Q: The target is an elongation factor EFG domain-containing protein, with this sequence: MVSACVSRCMLKALKLAGGQLLEPLMSLEITLGEEHLSPVLADLAQRRGAIHDVQTRHDNKVVLASVPLAEMMGYSTVLRTLTSGNGTFSLQLSSYEAMSSQDQNTLLRKMGGLA

The starting antibody Fv, numbered sequentially along each chain, is: VH: QVQLQQSGPGLVKPSGTLSLTCAVSGASVSSSRFWSWVRQSPGRGLEWIGGILSSIRTSYSPSLKSRVTMSVDQPKNQFSLHLTSVTAADTAVYYCARFTGYLDYWGQGTLVTVSS VL: DIQLTQSPSSLSVSVGDRVTITCRASQAIMNYLAWYQQKPGKAPKLLLYAASNLQSGVPSRFSGSGSGTDFTLTISSLQPEDFATYYCQHTLLPLFFGGGTKVEIK

Computed backbone of the complex, before any changes:
């Protein structure tokens, strides 16, 4: 039931342009302590994230990244775990991006399996 | 398709510097990925050495970080490993690899022997 | 540092056998674990990521399970090309590998 809802929401968020699937790309800003930076960056890499910058703001680090919406499900729980409750983030729609053939096939396979 | 092609000398003198280069095709080395080095020896198995995320950050193995540097050459689409003050314990097969949350593409491997 | 302990260190098995390899982390790592296959003279090849997700092109006889500290790689029916060494690796930086499990013909 929950998986079918997630699959339907993803289908509504996808766009087609010239026979190419487009997915929403989210602008992500994460505020965290230095000691949590490495695991958060590693996790973002696994979420197909593009890290644009890491800034220092007062005593914290700020990660600026772009991540597909599909990869952000449950992220608040994951970030809280990776940062021992001390990390926060904000998320904003940035653009729609073409998916690689591999990523399209992976997403479509997952969505087909959720029916 | 991403391909990683390694180059560099296979013999290094003790106390010298091990230097290897990995050429990337099918992707930009300045993409937001960690470009990594891993080594393998009979006494240690697989050991991650470190990775470089473009000009933003490096992450090194705690046991090696005092002797390791990594760099990116954007015009040549390459990244490099430098390991200083080598001893016989650094004899290993060295691999470059791309980290995308896991190590998905690997170079062919380079045996580096530390010997007089 | 997170230690990964693989067991067994080696297995003697026959084609068609069900193979189970375990990896235990010294502290909880959620599902940040990958499995690799390595054949002699070759670079490792990614099999699974995020504990249970099959990499593209990997046969469905390979599966992974676990979360937290205890992880398992399973080969449901061993094939001749599956004789290799298997490594687990936690995937939060800095990265650490398990000691490997060699799967040999009986």
């Amino acid at each position: 039931m929950v998986s079918a809802c997630v699959s339907r929401c993803m289908l509504k968020a996808l766009k087609l342009a010239g026979g190419q699937l487009l997915e929403p790309l989210m602008s992500l800003e994460i505020t965290l302590g230095e000691e949590h930076l490495s695991p958060v960056l590693a996790d973002l890499a696994q979420r197909r994230g593009a890290i644009h910058d890491v800034q220092t703001r007062h005593d914290n680090k700020v990660v600026l990244a772009s991540v597909p919406l599909a990869e952000m499900m449950g992220y608040s729980t994951v970030l809280r775990t990776l940062t021992s409750g001390n990390g926060t983030f904000s998320l904003q729609l940035s653009s729609y991006e073409a998916m690689s053939s591999q990523d399209q096939n992976t997403l479509l396979r997952k969505m087909g399996g959720l029916a | 398709q991403v391909q990683l092609q390694q180059s560099g000398p296979g013999l290094v003198k003790p106390s010298g510097t091990l230097s290897l280069t990995c050429a990337v095709s099918g992707a930009s080395v300045s993409s937001s990925r960690f470009w990594s080095w891993v080594r393998q020896s009979p006494g240690r198995g697989l050991e991650w050495i470190g990775g470089i995320l473009s000009s933003i950050r490096t992450s090194y193995s705690p046991s090696l970080k005092s002797r390791v540097t990594m760099s990116v050459d954007q015009p040549k689409n390459q990244f490099s490993l430098h390991l200083t003050s080598v001893t016989a314990a650094d004899t290993a097969v060295y691999y470059c690899a791309r980290f995308t949350g896991y190590l998905d593409y690997w170079g062919q491997g380079t045996l580096v022997t530390v010997s007089s | 540092d997170i230690q990964l302990t693989q067991s067994p260190s080696s297995l003697s098995v026959s084609v068609g056998d069900r193979v189970t390899i375990t990896c235990r982390a010294s502290q909880a790592i959620m599902n940040y674990l990958a499995w690799y296959q390595q054949k002699p003279g070759k670079a490792p090849k990614l099999l699974l990521y995020a504990a249970s997700n099959l990499q593209s092109g990997v046969p469905s006889r390979f599966s992974g399970s676990g979360s937290g500290t205890d992880f398992t790689l399973t080969i449901s029916s061993l094939q001749p090309e599956d004789f290799a060494t298997y490594y687990c690796q936690h995937t939060l930086l800095p990265l650490f590998f398990g000691g490997g499990t060699k799967v040999e013909i009986k």

A: All structures and mutation effects here are inferred by computation rather than measured.

Q: Is the variant with heavy F34I, S59Y and T100S and light Y32F expected to keep, gain or lose binding?

A: It is predicted to lose a great deal, with no reliable pose. In the parent sequence, heavy F34 rests on target L41, while heavy S59 and T100 only graze the target. Light Y32 hydrogen-bonds to target D43, and phenylalanine lacks the hydroxyl for that, which may contribute.

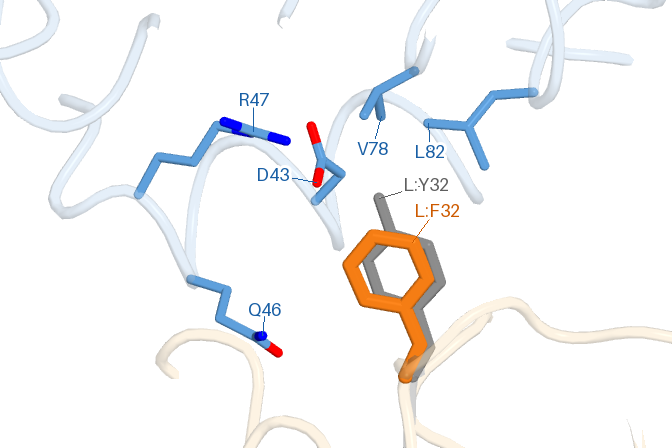
Light Y32F is overlaid on the parent pose near target D43 and Q46, with the old side chain gray, the new one orange and target residues blue. Dashes in these pictures mark polar contacts in a single prediction; the text goes by what most predictions agree on, which may be fewer bonds.

Q: What is the expected outcome of heavy R57Y, F99D and T100V with light Y32R?

A: Binding is likely impaired. Light R32 forms a salt bridge with target D43 but sits near the like-charged R47. Heavy D99 loses the phenylalanine's contact with target A42. Heavy Y57 trades a salt bridge with target E34 for contacts with S38 and L41, and heavy V100 makes a backbone hydrogen bond with target Q46. Lost nonpolar packing, including light M30 on target T81 and L82, may outweigh the gains.

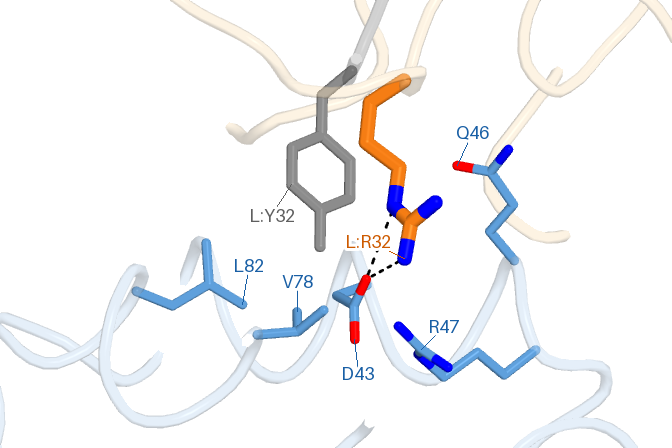
Light Y32R is shown with target D43, Q46 and R47.

Q: Is the variant with heavy R33Y, I56W and Y102N and light M30F a poorer binder than the parent sequence?

A: Yes, it is predicted to be far poorer, and its placement is uncertain. Originally, heavy R33 bonds to the backbone of target G49, heavy I56 lies on target H52 and V54, heavy Y102 on target Q46, and light M30 on target T81 and L82. With all of these altered, no single cause stands out.

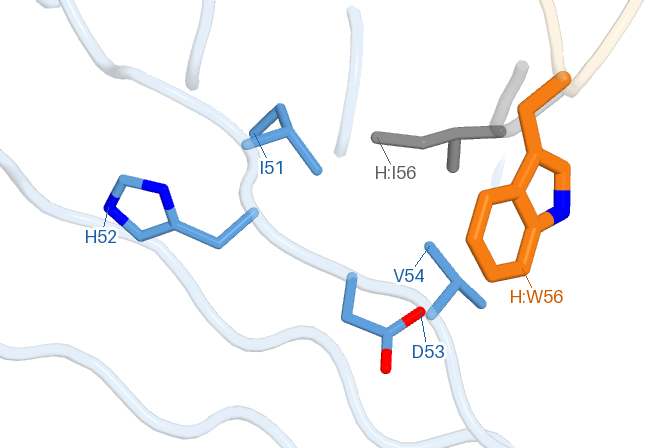
Heavy I56W is overlaid on the parent pose beside target H52 and V54.

Q: Does heavy I56N with F99W retain, exceed or fall short of the parent's binding?

A: It falls far short in the prediction. Heavy W99 keeps target A42 and adds A45, but heavy N56 lets go of the target strand at H52 and V54, and heavy R57 loses target E34 and L37. The strand plausibly prefers a nonpolar partner, though the tryptophan could also be responsible.

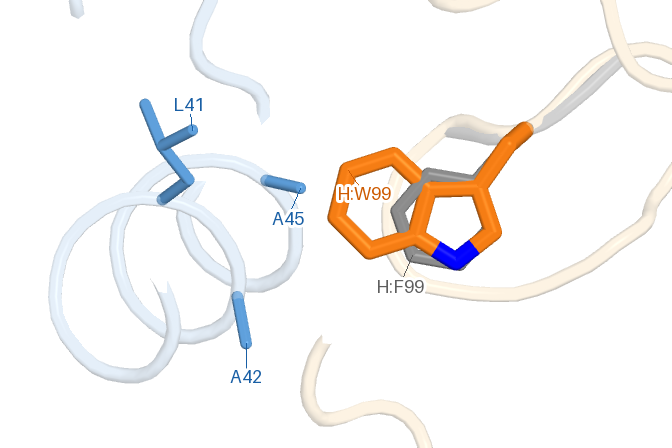
Heavy F99W is shown near target A42 and A45, with the parent laid onto the new pose.

Q: Were the binder to carry heavy L53V and light L92W, how would it fare?

A: Likely much worse, with no dependable pose. Heavy L53 normally touches target I51, and light L92 sits against target P39 and L82. Valine may be too short for the first contact, or tryptophan too bulky for the second.

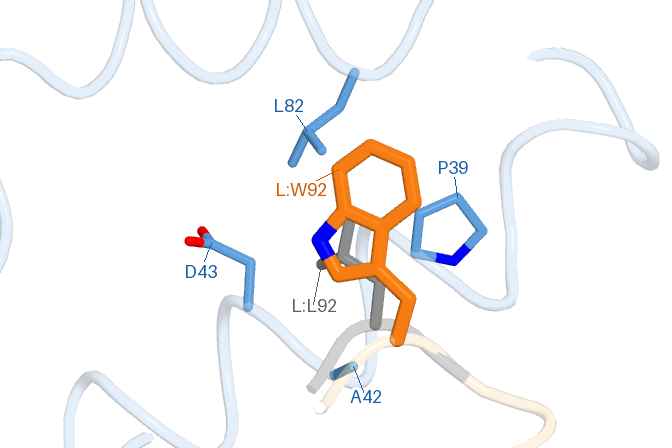
Light L92W is shown with target P39, A42, D43 and L82.

Q: Should heavy I56Y, R57P, G101Y and Y105H keep, gain or lose binding?

A: A large loss is predicted, and the complex is unresolved. Proline removes the heavy R57 salt bridge to target E34 and constrains CDR-H2 beside I56. Heavy G101 skims target A42, A45 and Q46, where a ring may not fit. Heavy Y105 has no stable contact to lose.

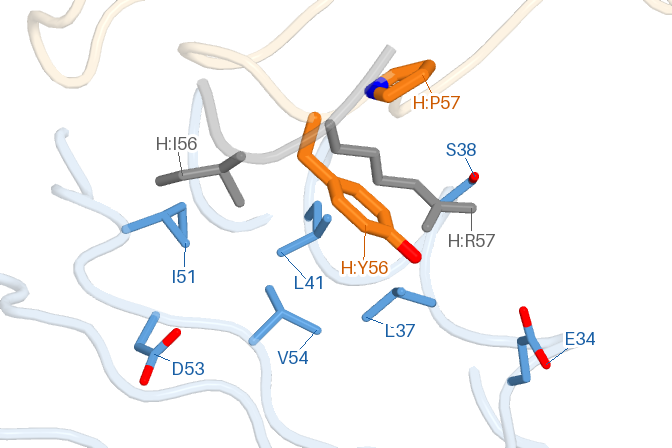
Heavy I56Y and R57P are shown with target E34, L37, I51 and V54.

Q: What is expected of heavy G101N with light M30F?

A: Binding is likely impaired, and the antibody docks differently. Heavy N101 now meets target R48, while light F30 lies on target S38 and L41, away from the methionine's T81 and L82. Either larger side chain might disfavor the original arrangement.

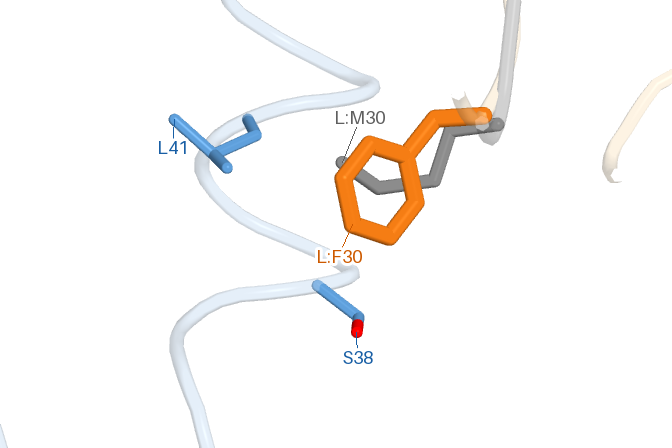
Light M30F is shown near target S38 and L41, with the parent laid onto the new pose.

Q: Do heavy S32R and T100S with light Y32N and L93Y make a poorer binder?

A: Yes, far poorer by prediction, with no trustworthy pose. In the parent, heavy S32 bonds to the backbone of target I51, heavy T100 is peripheral, light Y32 holds target D43, and light L93 covers target S38 and A42. Losing the light Y32 ring may matter, but its effect is not isolated.

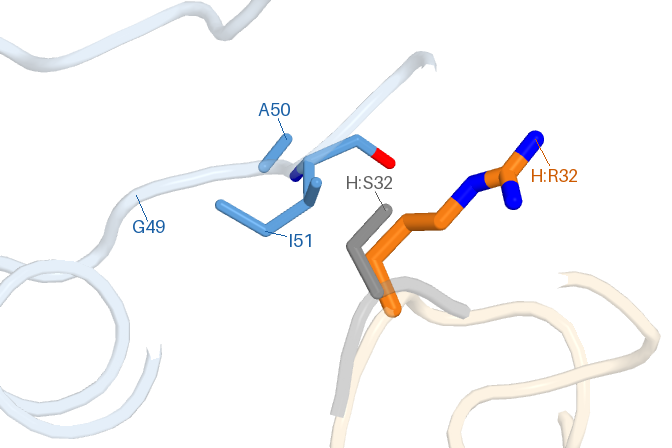
Heavy S32R is overlaid on the parent pose beside target G49, A50 and I51.

Q: Does light A50E with L92W retain, exceed or fall short of the parent's binding?

A: It is expected to fall far short, without a clear pose. Light A50 only brushes target Q46, and glutamate adds size and charge there. Both variants with light L92W fare badly, suggesting limited room by target P39 and L82, though it is never tried alone.

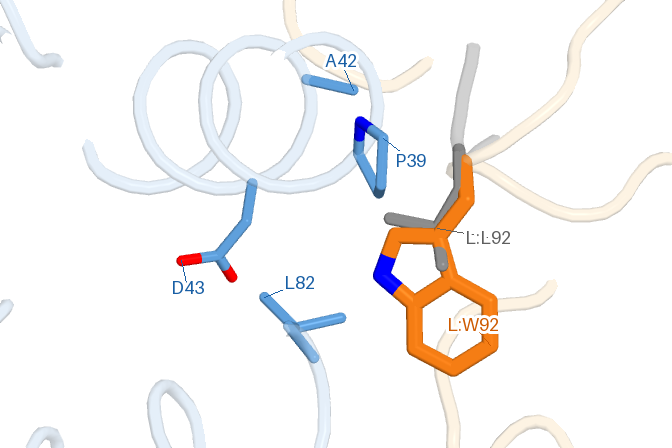
Light L92W is overlaid on the parent pose near target P39 and L82.

Q: How would the binder fare with heavy Y102V and light L93M?

A: Likely much worse, and no convincing complex emerges. Valine removes the broad ring that heavy Y102 lays against target Q46, while methionine puts a more flexible chain over target S38 and A42. Either could loosen the fit along this helix.

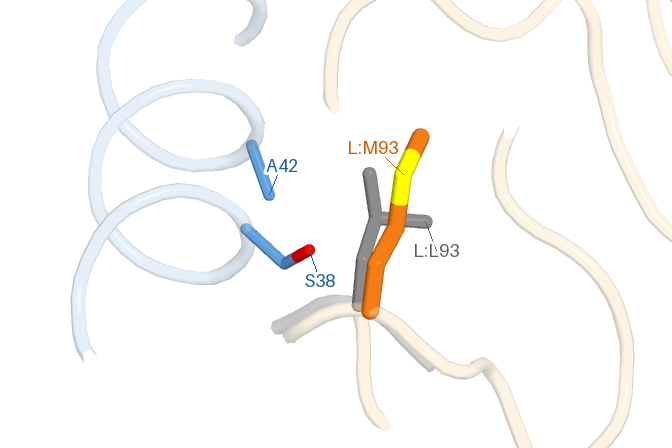
Light L93M is shown with target S38 and A42.

Q: Is heavy S32R with light Y49W expected to keep, gain or lose binding?

A: It is likely to gain, and becomes the parent sequence. Heavy R32 still lies on target A50 and I51, and trades the serine's backbone hydrogen bond for packing and a hydrogen bond with target H52. Light W49, in the framework, reaches target Q46, which the tyrosine does not steadily touch. Longer reach may help at both sites, and the earlier loss with heavy S32R probably reflects its companion mutations.

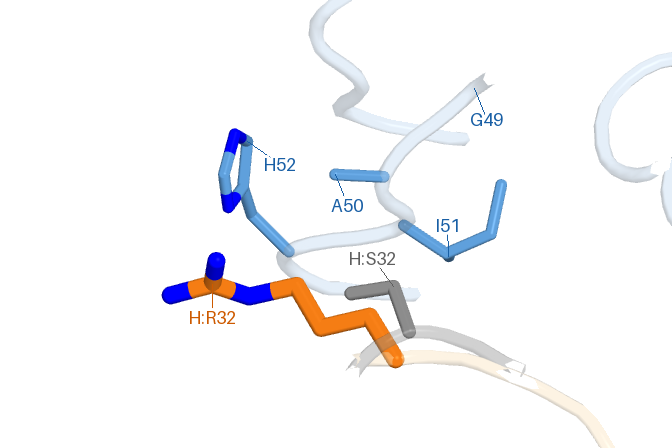
Heavy S32R is shown with target A50, I51 and H52.

Q: What is the expected outcome of heavy F99M with light S56H?

A: Binding is likely severely impaired, with the pose left uncertain. Heavy F99 now covers target A42 and A45, whose small side chains may suit a flat ring better than methionine. Light S56 only grazes target Q102, but histidine there cannot be ruled out as the cause.

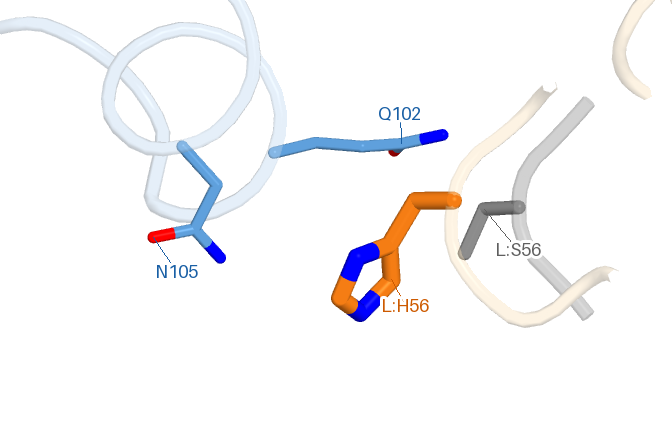
Light S56H is shown with target Q102 and N105.

Q: Is the variant with heavy T100V and light L93F a poorer binder?

A: No, it is predicted to be better, and both mutations carry forward. Light F93 covers target S38 and A42 as leucine does, and heavy V100 remains marginal. Light L92 gains target A42 and D43, and heavy R57 gains target L41, although heavy R32 loses its hydrogen bond to target H52. A snugger fit on the helix may explain the improvement.

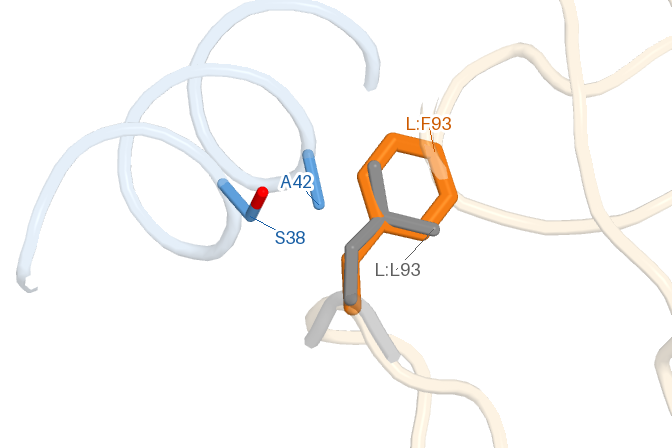
Light L93F is shown with target S38 and A42.

Q: Do heavy R32Y and I56G with light L92Y and F93L retain, exceed or fall short of the parent's binding?

A: They fall far short in the prediction, which settles on no pose. Heavy R32 and I56 together cover the target strand from A50 to V54, and glycine has no side chain to offer it. At the target helix, light L92 grows bulkier and light F93 reverts to leucine. The cost could arise at either surface.

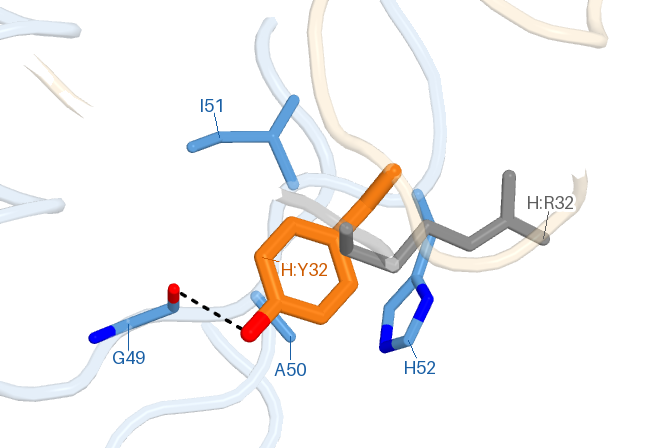
Heavy R32Y is shown with target A50, I51 and H52.

Q: Were the binder to carry heavy R33A, R57Y, T58A and S59N, how would it fare?

A: Likely better, so this becomes the parent sequence. Heavy Y57 lies across target L37, S38 and L41, giving up the salt bridge to target E34 but also a like-charge approach to K61. Heavy A33 drops the bond to target G49, while heavy R32 shifts from target I51 onto R48 and G49 and bonds to the A45 backbone. Heavy A58 and N59 make little or no contact. Heavy R57Y also appears in an earlier, weaker variant, so the credit belongs to the set.

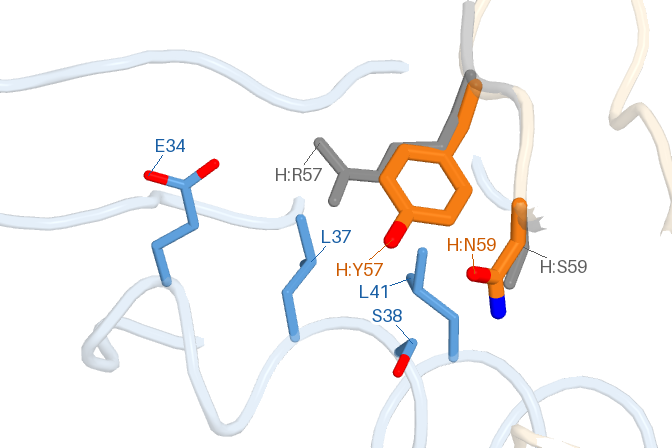
Heavy R57Y and S59N are shown with target E34, L37, S38 and L41.

Q: Should light T91D with F93W keep, gain or lose binding?

A: It is predicted to lose heavily, with no secure pose. Light T91 skirts target A42 and Q46, so aspartate would bring negative charge toward the helix bearing D43. Tryptophan may also exceed the space light F93 fills over target S38 and A42.

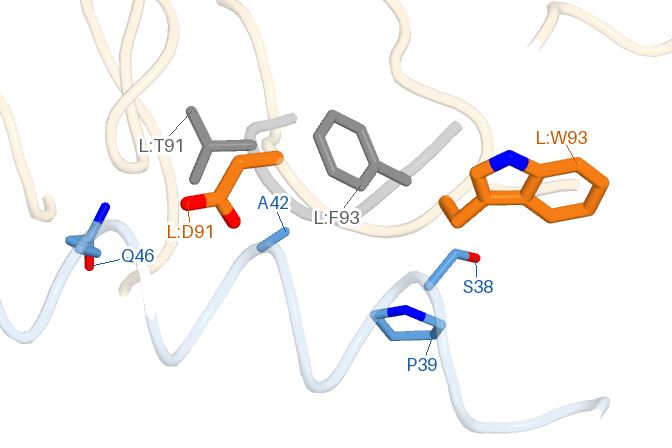
Light F93W and T91D are overlaid on the parent pose near target S38, A42 and Q46.

Q: What is expected of heavy Y57K with light Y32D, A50Y and L92Y?

A: Binding is likely greatly impaired, and the docking is unclear. Lysine removes the heavy Y57 ring from target L37 and L41. Light Y32D replaces a hydrogen-bond partner of target D43 with a like charge, while the new tyrosines could crowd target Q46 and P39.

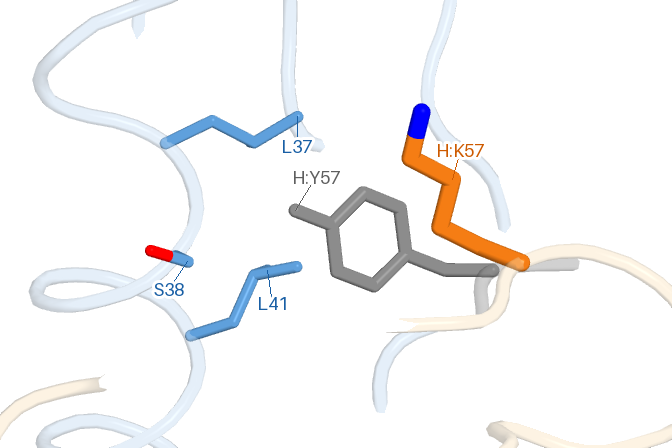
Heavy Y57K is overlaid on the parent pose near target L37, S38 and L41.

Q: Do heavy R32D and Y57A with light S56Y and F93V make a poorer binder?

A: Yes, a far poorer one is predicted, with no reliable pose. Aspartate cannot donate the arginine's hydrogen bond to the target A45 backbone. Heavy Y57A and light F93V shrink side chains lying around target S38, and light S56Y adds bulk at target Q102. Lost helix coverage is a plausible contributor.

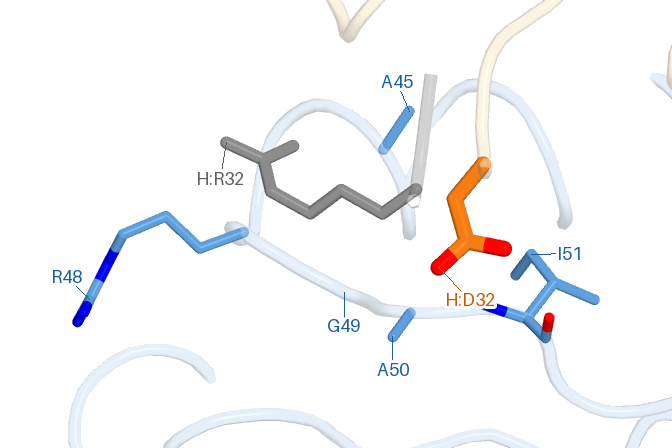
Heavy R32D is shown with target A45, R48, G49 and A50.

Q: Which design comes out best overall?

A: The one carrying heavy S32R, R33A, R57Y, T58A, S59N and T100V with light Y49W and L93F. It is predicted to bind far better than the start, with a confidently modelled interface: VH: QVQLQQSGPGLVKPSGTLSLTCAVSGASVSSRAFWSWVRQSPGRGLEWIGGILSSIYANYSPSLKSRVTMSVDQPKNQFSLHLTSVTAADTAVYYCARFVGYLDYWGQGTLVTVSS VL: DIQLTQSPSSLSVSVGDRVTITCRASQAIMNYLAWYQQKPGKAPKLLLWAASNLQSGVPSRFSGSGSGTDFTLTISSLQPEDFATYYCQHTLFPLFFGGGTKVEIK

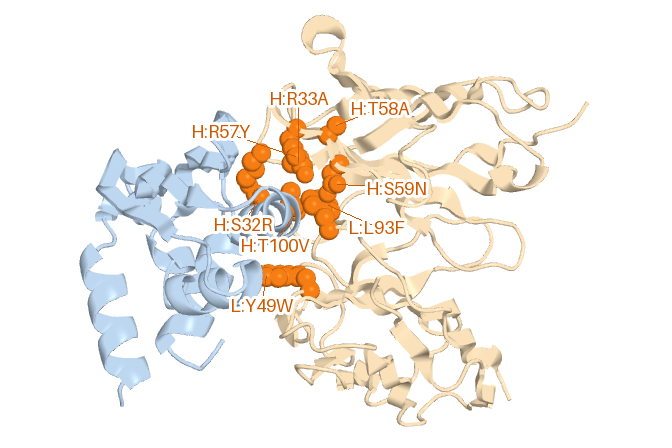
The final complex shows the target in pale blue, the binder in pale orange and the changed side chains as orange spheres.

Q: What does this target want from a binder?

A: The predictions favor aromatic coverage of the target helix from L37 to Q46: heavy Y57 and F34 around L41, heavy F99 and light F93 on A42, and heavy Y102 and light W49 on Q46. Target D43 suits the hydrogen-bonding ring of light Y32.

They also favor medium-sized nonpolar side chains, with heavy L53 and I56 on the target strand from I51 to V54, light L92 by target P39, and light M30 on target T81 and L82. A long hydrogen-bond donor at heavy 32 suits the end of the target helix, while the salt bridge to target E34 appears dispensable.

They disfavor large rings at light 92, side chains at heavy G101, replacing heavy I56 or F99, and acidic residues near target D43. Because every variant combines mutations, these preferences remain inferences.